# Tuning a minibinder against a Burkholderiales response regulator

The target is a response regulator from Burkholderiales.

Target sequence: MAEAVAAPAAGGPRGLLLYIEDNPVNAILVQQLLAGWPDVEVVVAPTGGEGLVQARQLRPDLVLLDMNLPDMGGVDVLRKLRSEDATRGLRVIALSAATLQDDIDAAKAAGADAYWTKPIDFVQVLQGVEAALSGRIPGAQTQGQATPSVLMKAV

Starting binder sequence: QSEKEELAEWLMRAFDRAMDELLKYAEEKADDDGEVPIDEEDFDEQFNYFVSSLLKLGLLTEEQKKEYKNQYVNFYRKYKKIRKEIKEAKKQQ

Every structure and every effect on binding described here is a computer prediction, not a measurement.

## 1. p.Tyr25Lys

True or false: relative to the starting design, p.Tyr25Lys is predicted to favor binding.

Prediction: False; it would strongly disfavor binding. In the binder's first helix, Tyr25 rests against target Pro24 and Ile28. Lysine keeps only Ile28, and binder Leu11 loses target Phe122. A flexible, charged chain is probably a poor substitute for a ring on this nonpolar patch. The starting design remains the running best.

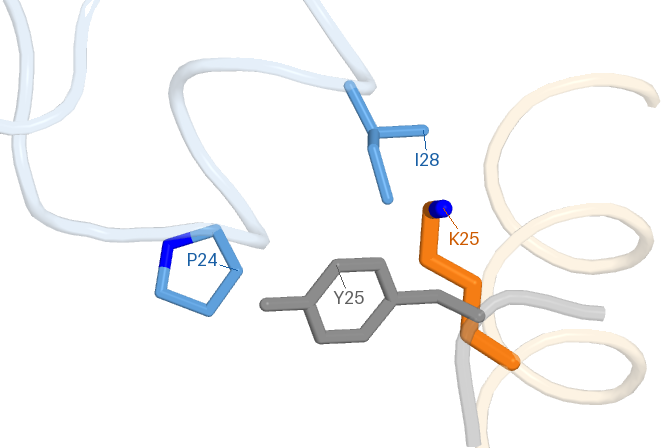
p.Tyr25Lys beside target Pro24 and Ile28, with the old side chain gray, the new one orange and target residues blue. The close-ups each come from a single predicted structure, whose polar contacts are dashed; only those that persist from model to model count as bonds in the text.

## 2. p.Asp39Phe

Does p.Asp39Phe make the binder less effective in the model?

Prediction: No; about equally effective. Neither side chain makes lasting contact with the target from this binder loop, so the added ring appears to have nothing to cover. Binder Leu11 again loses target Phe122, this time without evident cost. The mutation is not kept.

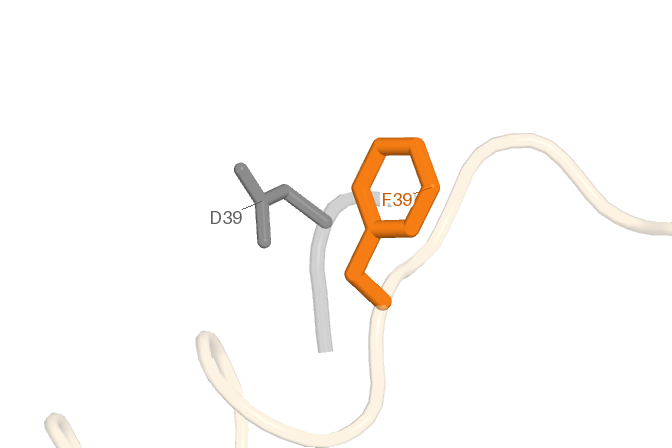
p.Asp39Phe, with no target residue near enough to draw.

## 3. p.Leu22Phe

Is predicted binding enhanced by the p.Leu22Phe variant?

Prediction: No, essentially unaltered. Leu22, in the binder's first helix, touches target Val25 and Ile28. Phenylalanine meets only Ile28, and the contact between binder Leu11 and target Phe122 drops out. The extra bulk seems tolerated but unhelpful, and leucine stays.

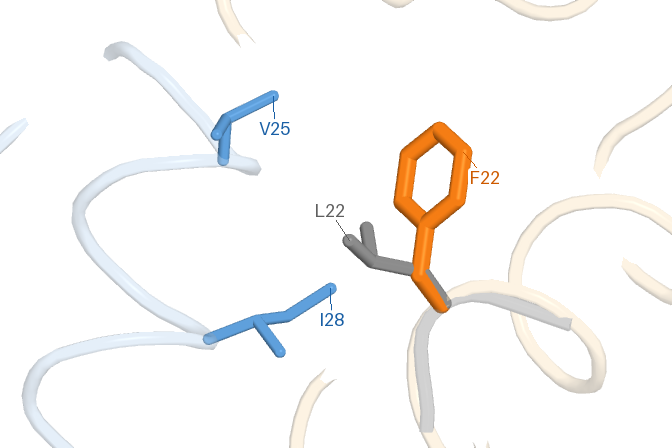
p.Leu22Phe with target Val25 and Ile28.

## 4. p.Glu3Lys, p.Leu11Lys, p.Glu21Gln and p.Gln46Met

True or false: relative to the running best, these four mutations are expected to favor binding.

Prediction: False; they would disfavor binding. In the binder's second helix, Met46 keeps glutamine's contact with target Leu29 and adds Val25. In its first helix, Lys11 and Gln21 still reach target Phe122 and Gln32 respectively, while position 3 loses a faint contact with target Lys153.

The binder shifts, and its Tyr49 gains hydrogen bonds to the target backbone at Ile120 and Phe122. A charge beside Phe122 or the loss of a polar group at binder position 46 might outweigh these gains, but the effects cannot be separated. None is kept.

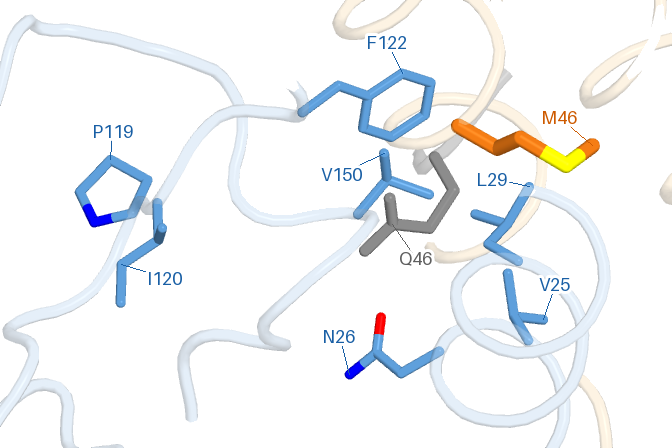
p.Gln46Met amid target residues including Val25, Leu29 and Ile120.

## 5. p.Glu3Asn, p.Glu6Gln, p.Leu7Phe and p.Tyr25Phe

Do these first-helix mutations render the binder less effective in the model?

Prediction: No; about equally effective. Binder Phe7 trades leucine's contact with target Leu151 for Val123, Leu126, Pro148 and Met152. Binder Asn3 picks up target Leu151, which position 6 stops grazing, and binder Phe25 still covers target Pro24 and Ile28. The broader packing brings no net gain, so the running best stands.

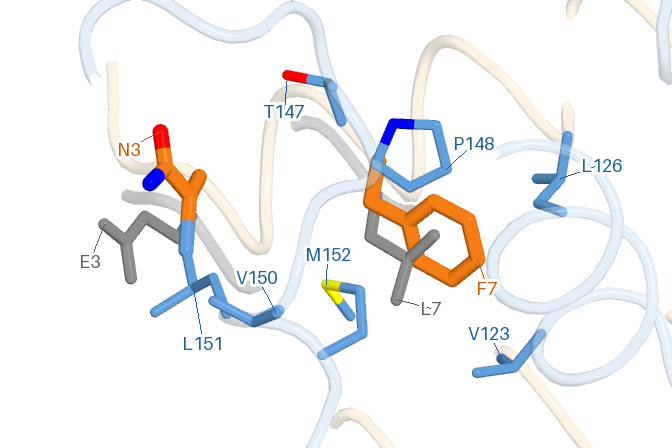
p.Leu7Phe and p.Glu3Asn near target Val123, Leu126, Pro148, Leu151 and Met152.

## 6. p.Leu7Ile, p.Arg17Val, p.Tyr25Asp and p.Pro37Asp

Is modelled binding enhanced by this combination?

Prediction: No, greatly diminished. The variant cannot be placed reliably on the target, so its contacts are unknown. Previously, binder Leu7 touched target Leu151, and binder Pro37 brushed target Pro24 from a loop. The other changes look more disruptive: valine cannot supply binder Arg17's hydrogen bonds to target Gln32, and aspartate replaces the ring of binder Tyr25 with a short, charged group. No single cause is isolated, and all four are dropped.

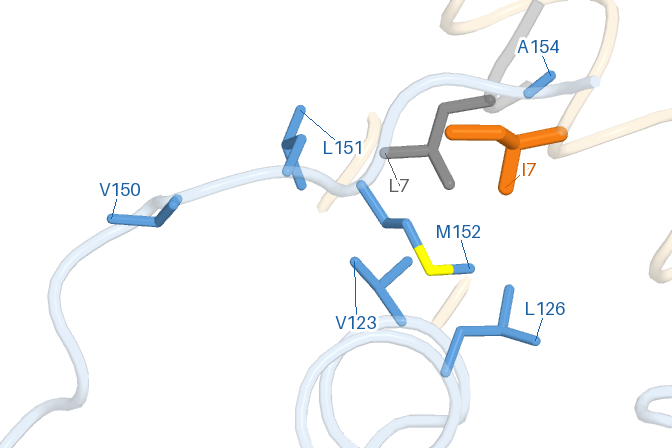
p.Leu7Ile with target residues including Val123, Leu126 and Leu151.

## 7. p.Glu3Pro

True or false: relative to the running best, p.Glu3Pro is predicted to favor binding.

Prediction: True. Binder Glu3 only grazes target Lys153, and Pro3 only grazes target Val150, so contacts do not explain the gain. Proline often fits the first turn of a helix and may steady this end of the binder. This variant becomes the running best.

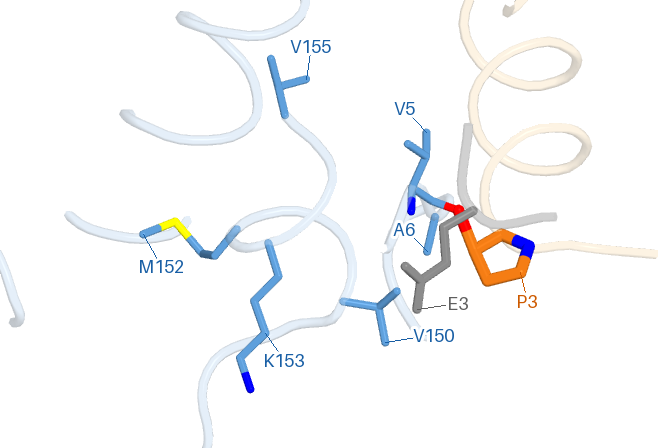
p.Glu3Pro with target residues including Val150 and Lys153.

## 8. p.Gln46Phe

Does p.Gln46Phe weaken computed binding?

Prediction: Yes, it weakens it. In the running best, binder Gln46 lies against target Leu29 and Ile120 and hydrogen-bonds to the Ile120 backbone. Phenylalanine touches target Val25 and Leu29 instead. The binder moves, gaining some contacts but pulling its Phe15 and Ala18 off target Leu29. A polar amide may suit this spot better than a bulky ring, and glutamine stays.

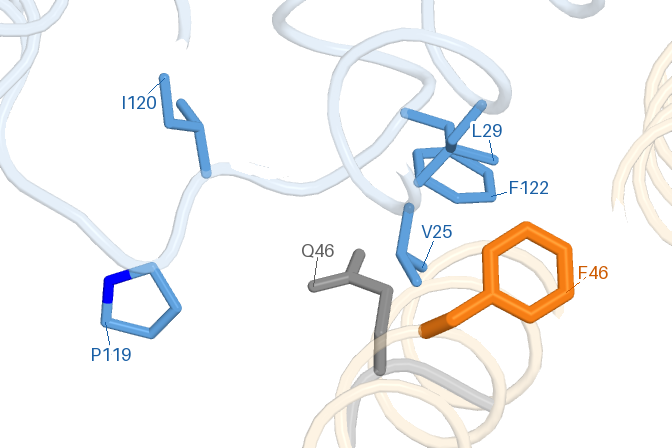
p.Gln46Phe near target Val25, Leu29 and Ile120.

## 9. p.Leu59Val

Is predicted binding enhanced by the p.Leu59Val variant?

Prediction: No, essentially unaltered. This binder loop position has no persistent target contact before or after, which probably explains why a smaller side chain matters so little. Leucine is retained.

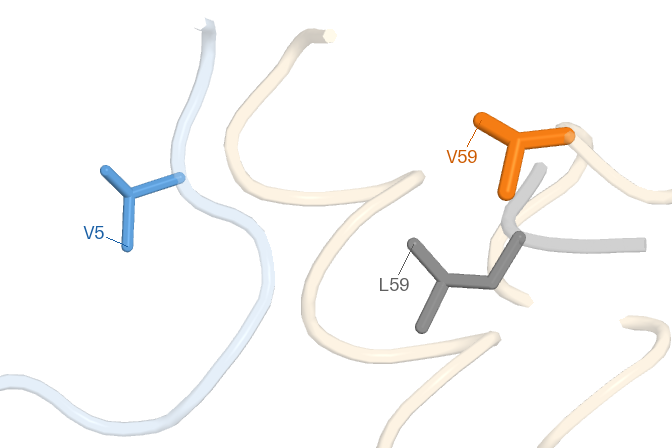
p.Leu59Val with target Val5.

## 10. p.Tyr25Leu

True or false: p.Tyr25Leu is expected to improve binding over the running best.

Prediction: False; it would disfavor binding. Where binder Tyr25 spans target Pro24 and Ile28, leucine reaches only Pro24, although binder Glu21 picks up Ile28. Being nonpolar is apparently not enough here without the breadth of a ring. The mutation is discarded.

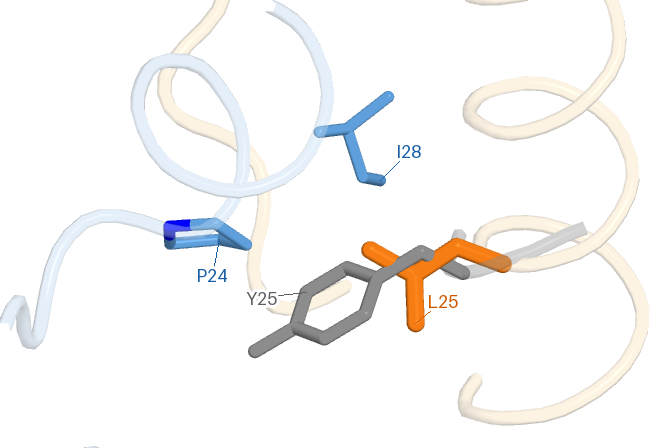
p.Tyr25Leu beside target Pro24 and Ile28.

## 11. p.Phe43Leu

Does p.Phe43Leu make the binder less effective in the model?

Prediction: No; about equally effective. Both side chains reach target Val25 from the binder's second helix, suggesting that this contact needs no ring. Elsewhere, binder Gln46 gains a hydrogen bond to target Asn26, while binder Leu11 leaves target Phe122. The running best is unchanged.

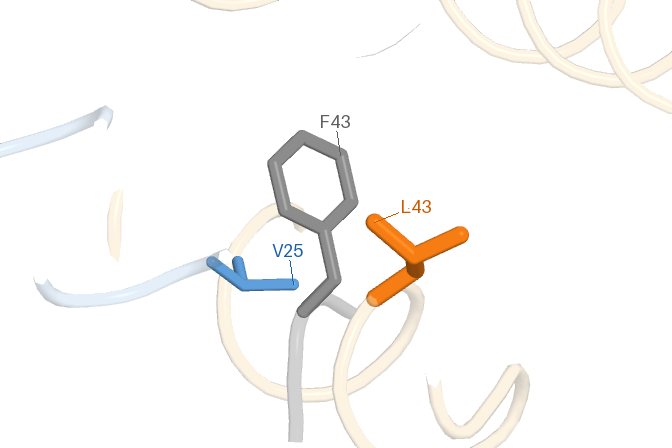
p.Phe43Leu beside target Val25.

## 12. p.Gln46Ala

Is computed binding enhanced by the p.Gln46Ala variant?

Prediction: No, diminished. Alanine still touches target Leu29 but gives up both the packing and the hydrogen bond at target Ile120. The binder settles differently: its Ile38 and Asp42 replace Phe43 on target Val25, and its Leu11 and Phe15 lose contacts. Large and small nonpolar replacements both fare worse, so the amide may help seat the binder. Glutamine stays.

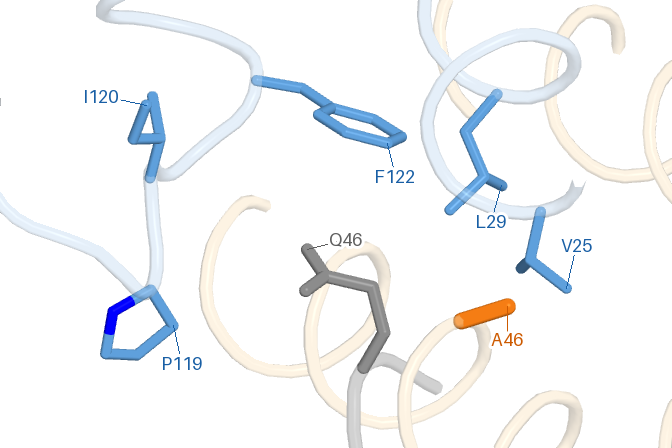
p.Gln46Ala near target Val25, Leu29 and Ile120.

## 13. p.Tyr25Phe

True or false: relative to the running best, p.Tyr25Phe alone is predicted to favor binding.

Prediction: False; binding would be about the same. Phenylalanine covers target Pro24 and Ile28 just as tyrosine does. Set beside the lysine and leucine variants, this suggests that the ring matters and the hydroxyl is dispensable. Tyrosine remains in place.

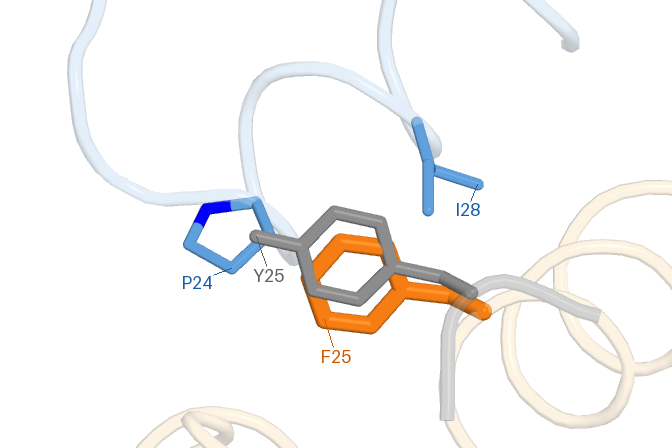
p.Tyr25Phe beside target Pro24 and Ile28.

## 14. p.Tyr49Ala

Is p.Tyr49Ala expected to render the binder less effective?

Prediction: No; about equally effective. Tyr49, in the binder's second helix, lies along the target loop of Pro119, Ile120 and Asp121, whereas alanine just skims Ile120. New contacts may compensate: binder Pro3 and Glu6 reach target Lys153 and Val150 respectively, and binder Gln46 hydrogen-bonds to target Asn26. The mutation is not carried forward.

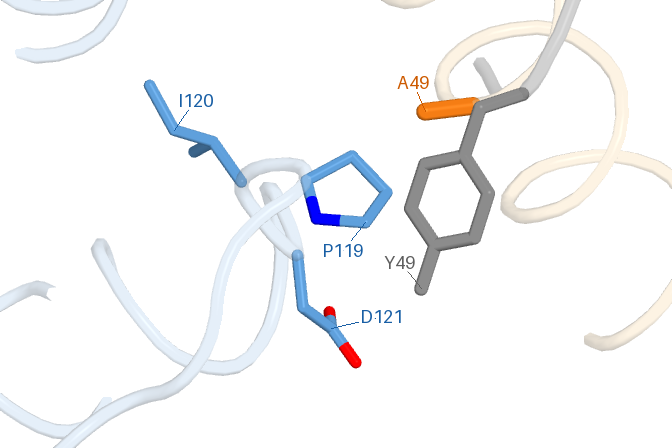
p.Tyr49Ala with target Pro119, Ile120 and Asp121.

## 15. p.Leu57Arg

Is predicted binding enhanced by the p.Leu57Arg variant?

Prediction: Yes, enhanced. Leu57, in the binder's second helix, hardly reaches target Val123 and Val155. Arginine lies against Val123 and forms a salt bridge with target Asp121, while binder Ile38 gains target Val25. Arginine probably suits this mixed surface because its long stem can cover a nonpolar residue while its positive tip meets the acid. It joins p.Glu3Pro in the running best.

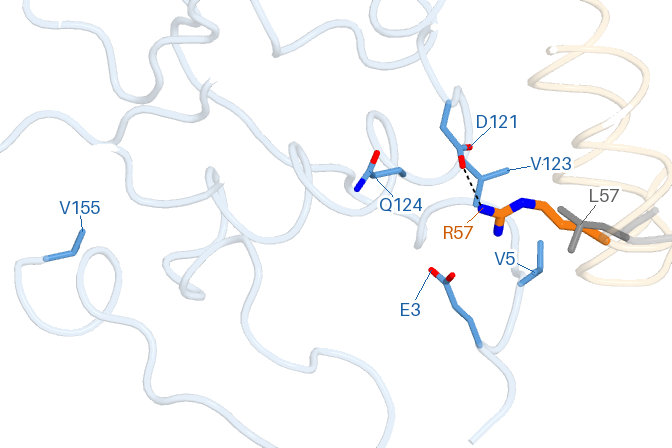
p.Leu57Arg with target residues including Asp121, Val123 and Val155.

## 16. p.Trp10Tyr, p.Leu11Trp, p.Tyr25Lys and p.Glu45Leu

True or false: relative to the running best, this set is predicted to favor binding.

Prediction: False; it would strongly disfavor binding. Binder Tyr10 keeps tryptophan's hydrogen bond to the target Leu33 backbone and adds one at Gly36, but its packing moves from target Trp37 and Leu126 toward Ala7 and Pro8. Binder Trp11 retains target Phe122.

Binder Lys25 loses target Pro24, and binder Leu45 loses target Pro119. The binder's Ala14, Glu21 and Ile38 also shed contacts. Since p.Tyr25Lys is very costly alone, it is a likely contributor, though the others may add to the damage. The set is dropped.

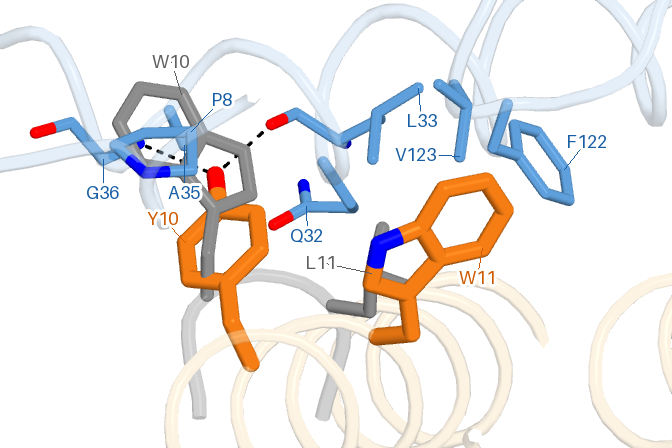
p.Trp10Tyr and p.Leu11Trp near target Pro8, Leu33, Gly36 and Phe122.

## 17. p.Leu7Phe, p.Leu22Ile, p.Gln46Asn and p.Tyr49Phe

Do these mutations render the binder less effective in the model?

Prediction: No, more effective. Binder Leu7 only brushes target Leu126, whereas Phe7 settles against target Ala6, Val123 and Leu126. Binder Ile22 keeps target Ile28 but leaves Val25, which binder Asp42 now touches. Binder Phe49 preserves tyrosine's contacts with the target loop.

Binder Asn46, still an amide, keeps target Leu29 but loses Pro119 and the hydrogen bond to Ile120, so that bond appears dispensable here. Binder Trp10 loses target Trp37 and its bond to Leu33, and binder Arg17 loses its bond to the side chain of target Gln32.

Fuller packing by binder Phe7 could explain the gain, but it is never tested alone and also appears in the neutral fifth variant. All four mutations enter the running best.

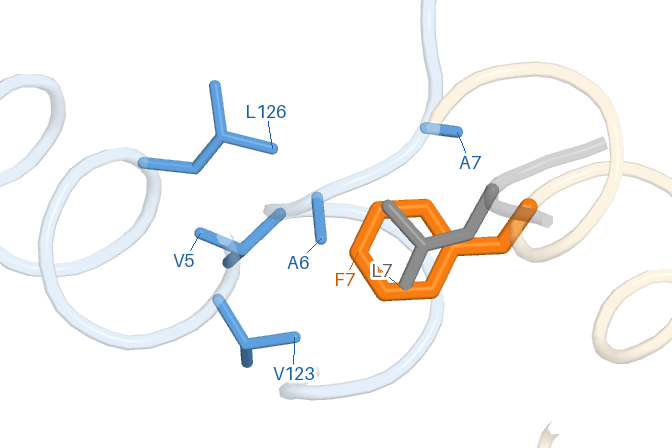
p.Leu7Phe near target Ala6, Val123 and Leu126.

## 18. p.Val36Glu

Is modelled binding enhanced by the p.Val36Glu variant?

Prediction: No, greatly diminished. Neither residue holds a target contact from this binder loop, and binder Arg17 even regains its hydrogen bond to target Gln32, so the contacts leave the loss unexplained. Another negative charge in an already acidic loop may disturb the binder's own shape. Valine stays.

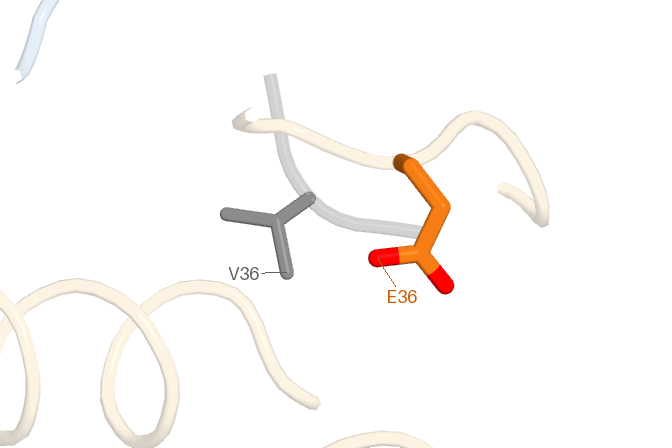
p.Val36Glu, with the old binder overlaid on the new pose and no target residue near enough to draw.

## The best design

The seventeenth variant is best overall and is predicted to bind far better than the start. It carries p.Glu3Pro, p.Leu7Phe, p.Leu22Ile, p.Gln46Asn, p.Tyr49Phe and p.Leu57Arg.

Final binder sequence: QSPKEEFAEWLMRAFDRAMDEILKYAEEKADDDGEVPIDEEDFDENFNFFVSSLLKRGLLTEEQKKEYKNQYVNFYRKYKKIRKEIKEAKKQQ

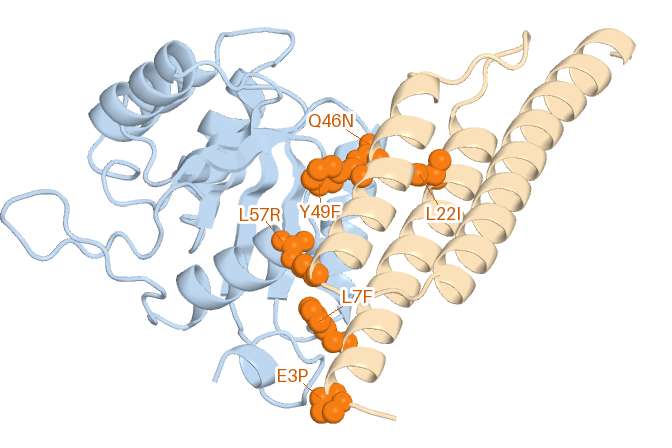
The final complex, with the target pale blue, the binder pale orange and side chains that differ from the start as orange spheres.

## What this target wants from a binder

The predictions favor a largely nonpolar face with a few polar partners. Binder Phe7, Trp10, Leu11, Ala14, Phe15, Ala18 and Phe50 cover the target surface around Leu29, Leu33, Phe122, Val123 and Leu126. Binder Arg17 and Asp42 add hydrogen bonds to target Gln32 and Asn23 respectively.

The clearest predicted preferences in the binder are an aromatic ring at position 25 to span target Pro24 and Ile28, an amide at 46 beside target Leu29, and arginine at 57 to pair with target Asp121. Proline at 3 also helps, for reasons the contacts do not reveal. Binder positions 22 and 43 accept the other nonpolar side chains tried, and 49 tolerates even alanine.

The predictions argue against removing the ring at binder position 25, making 46 nonpolar, or putting glutamate at 36, even though that loop residue makes no lasting contact with the target.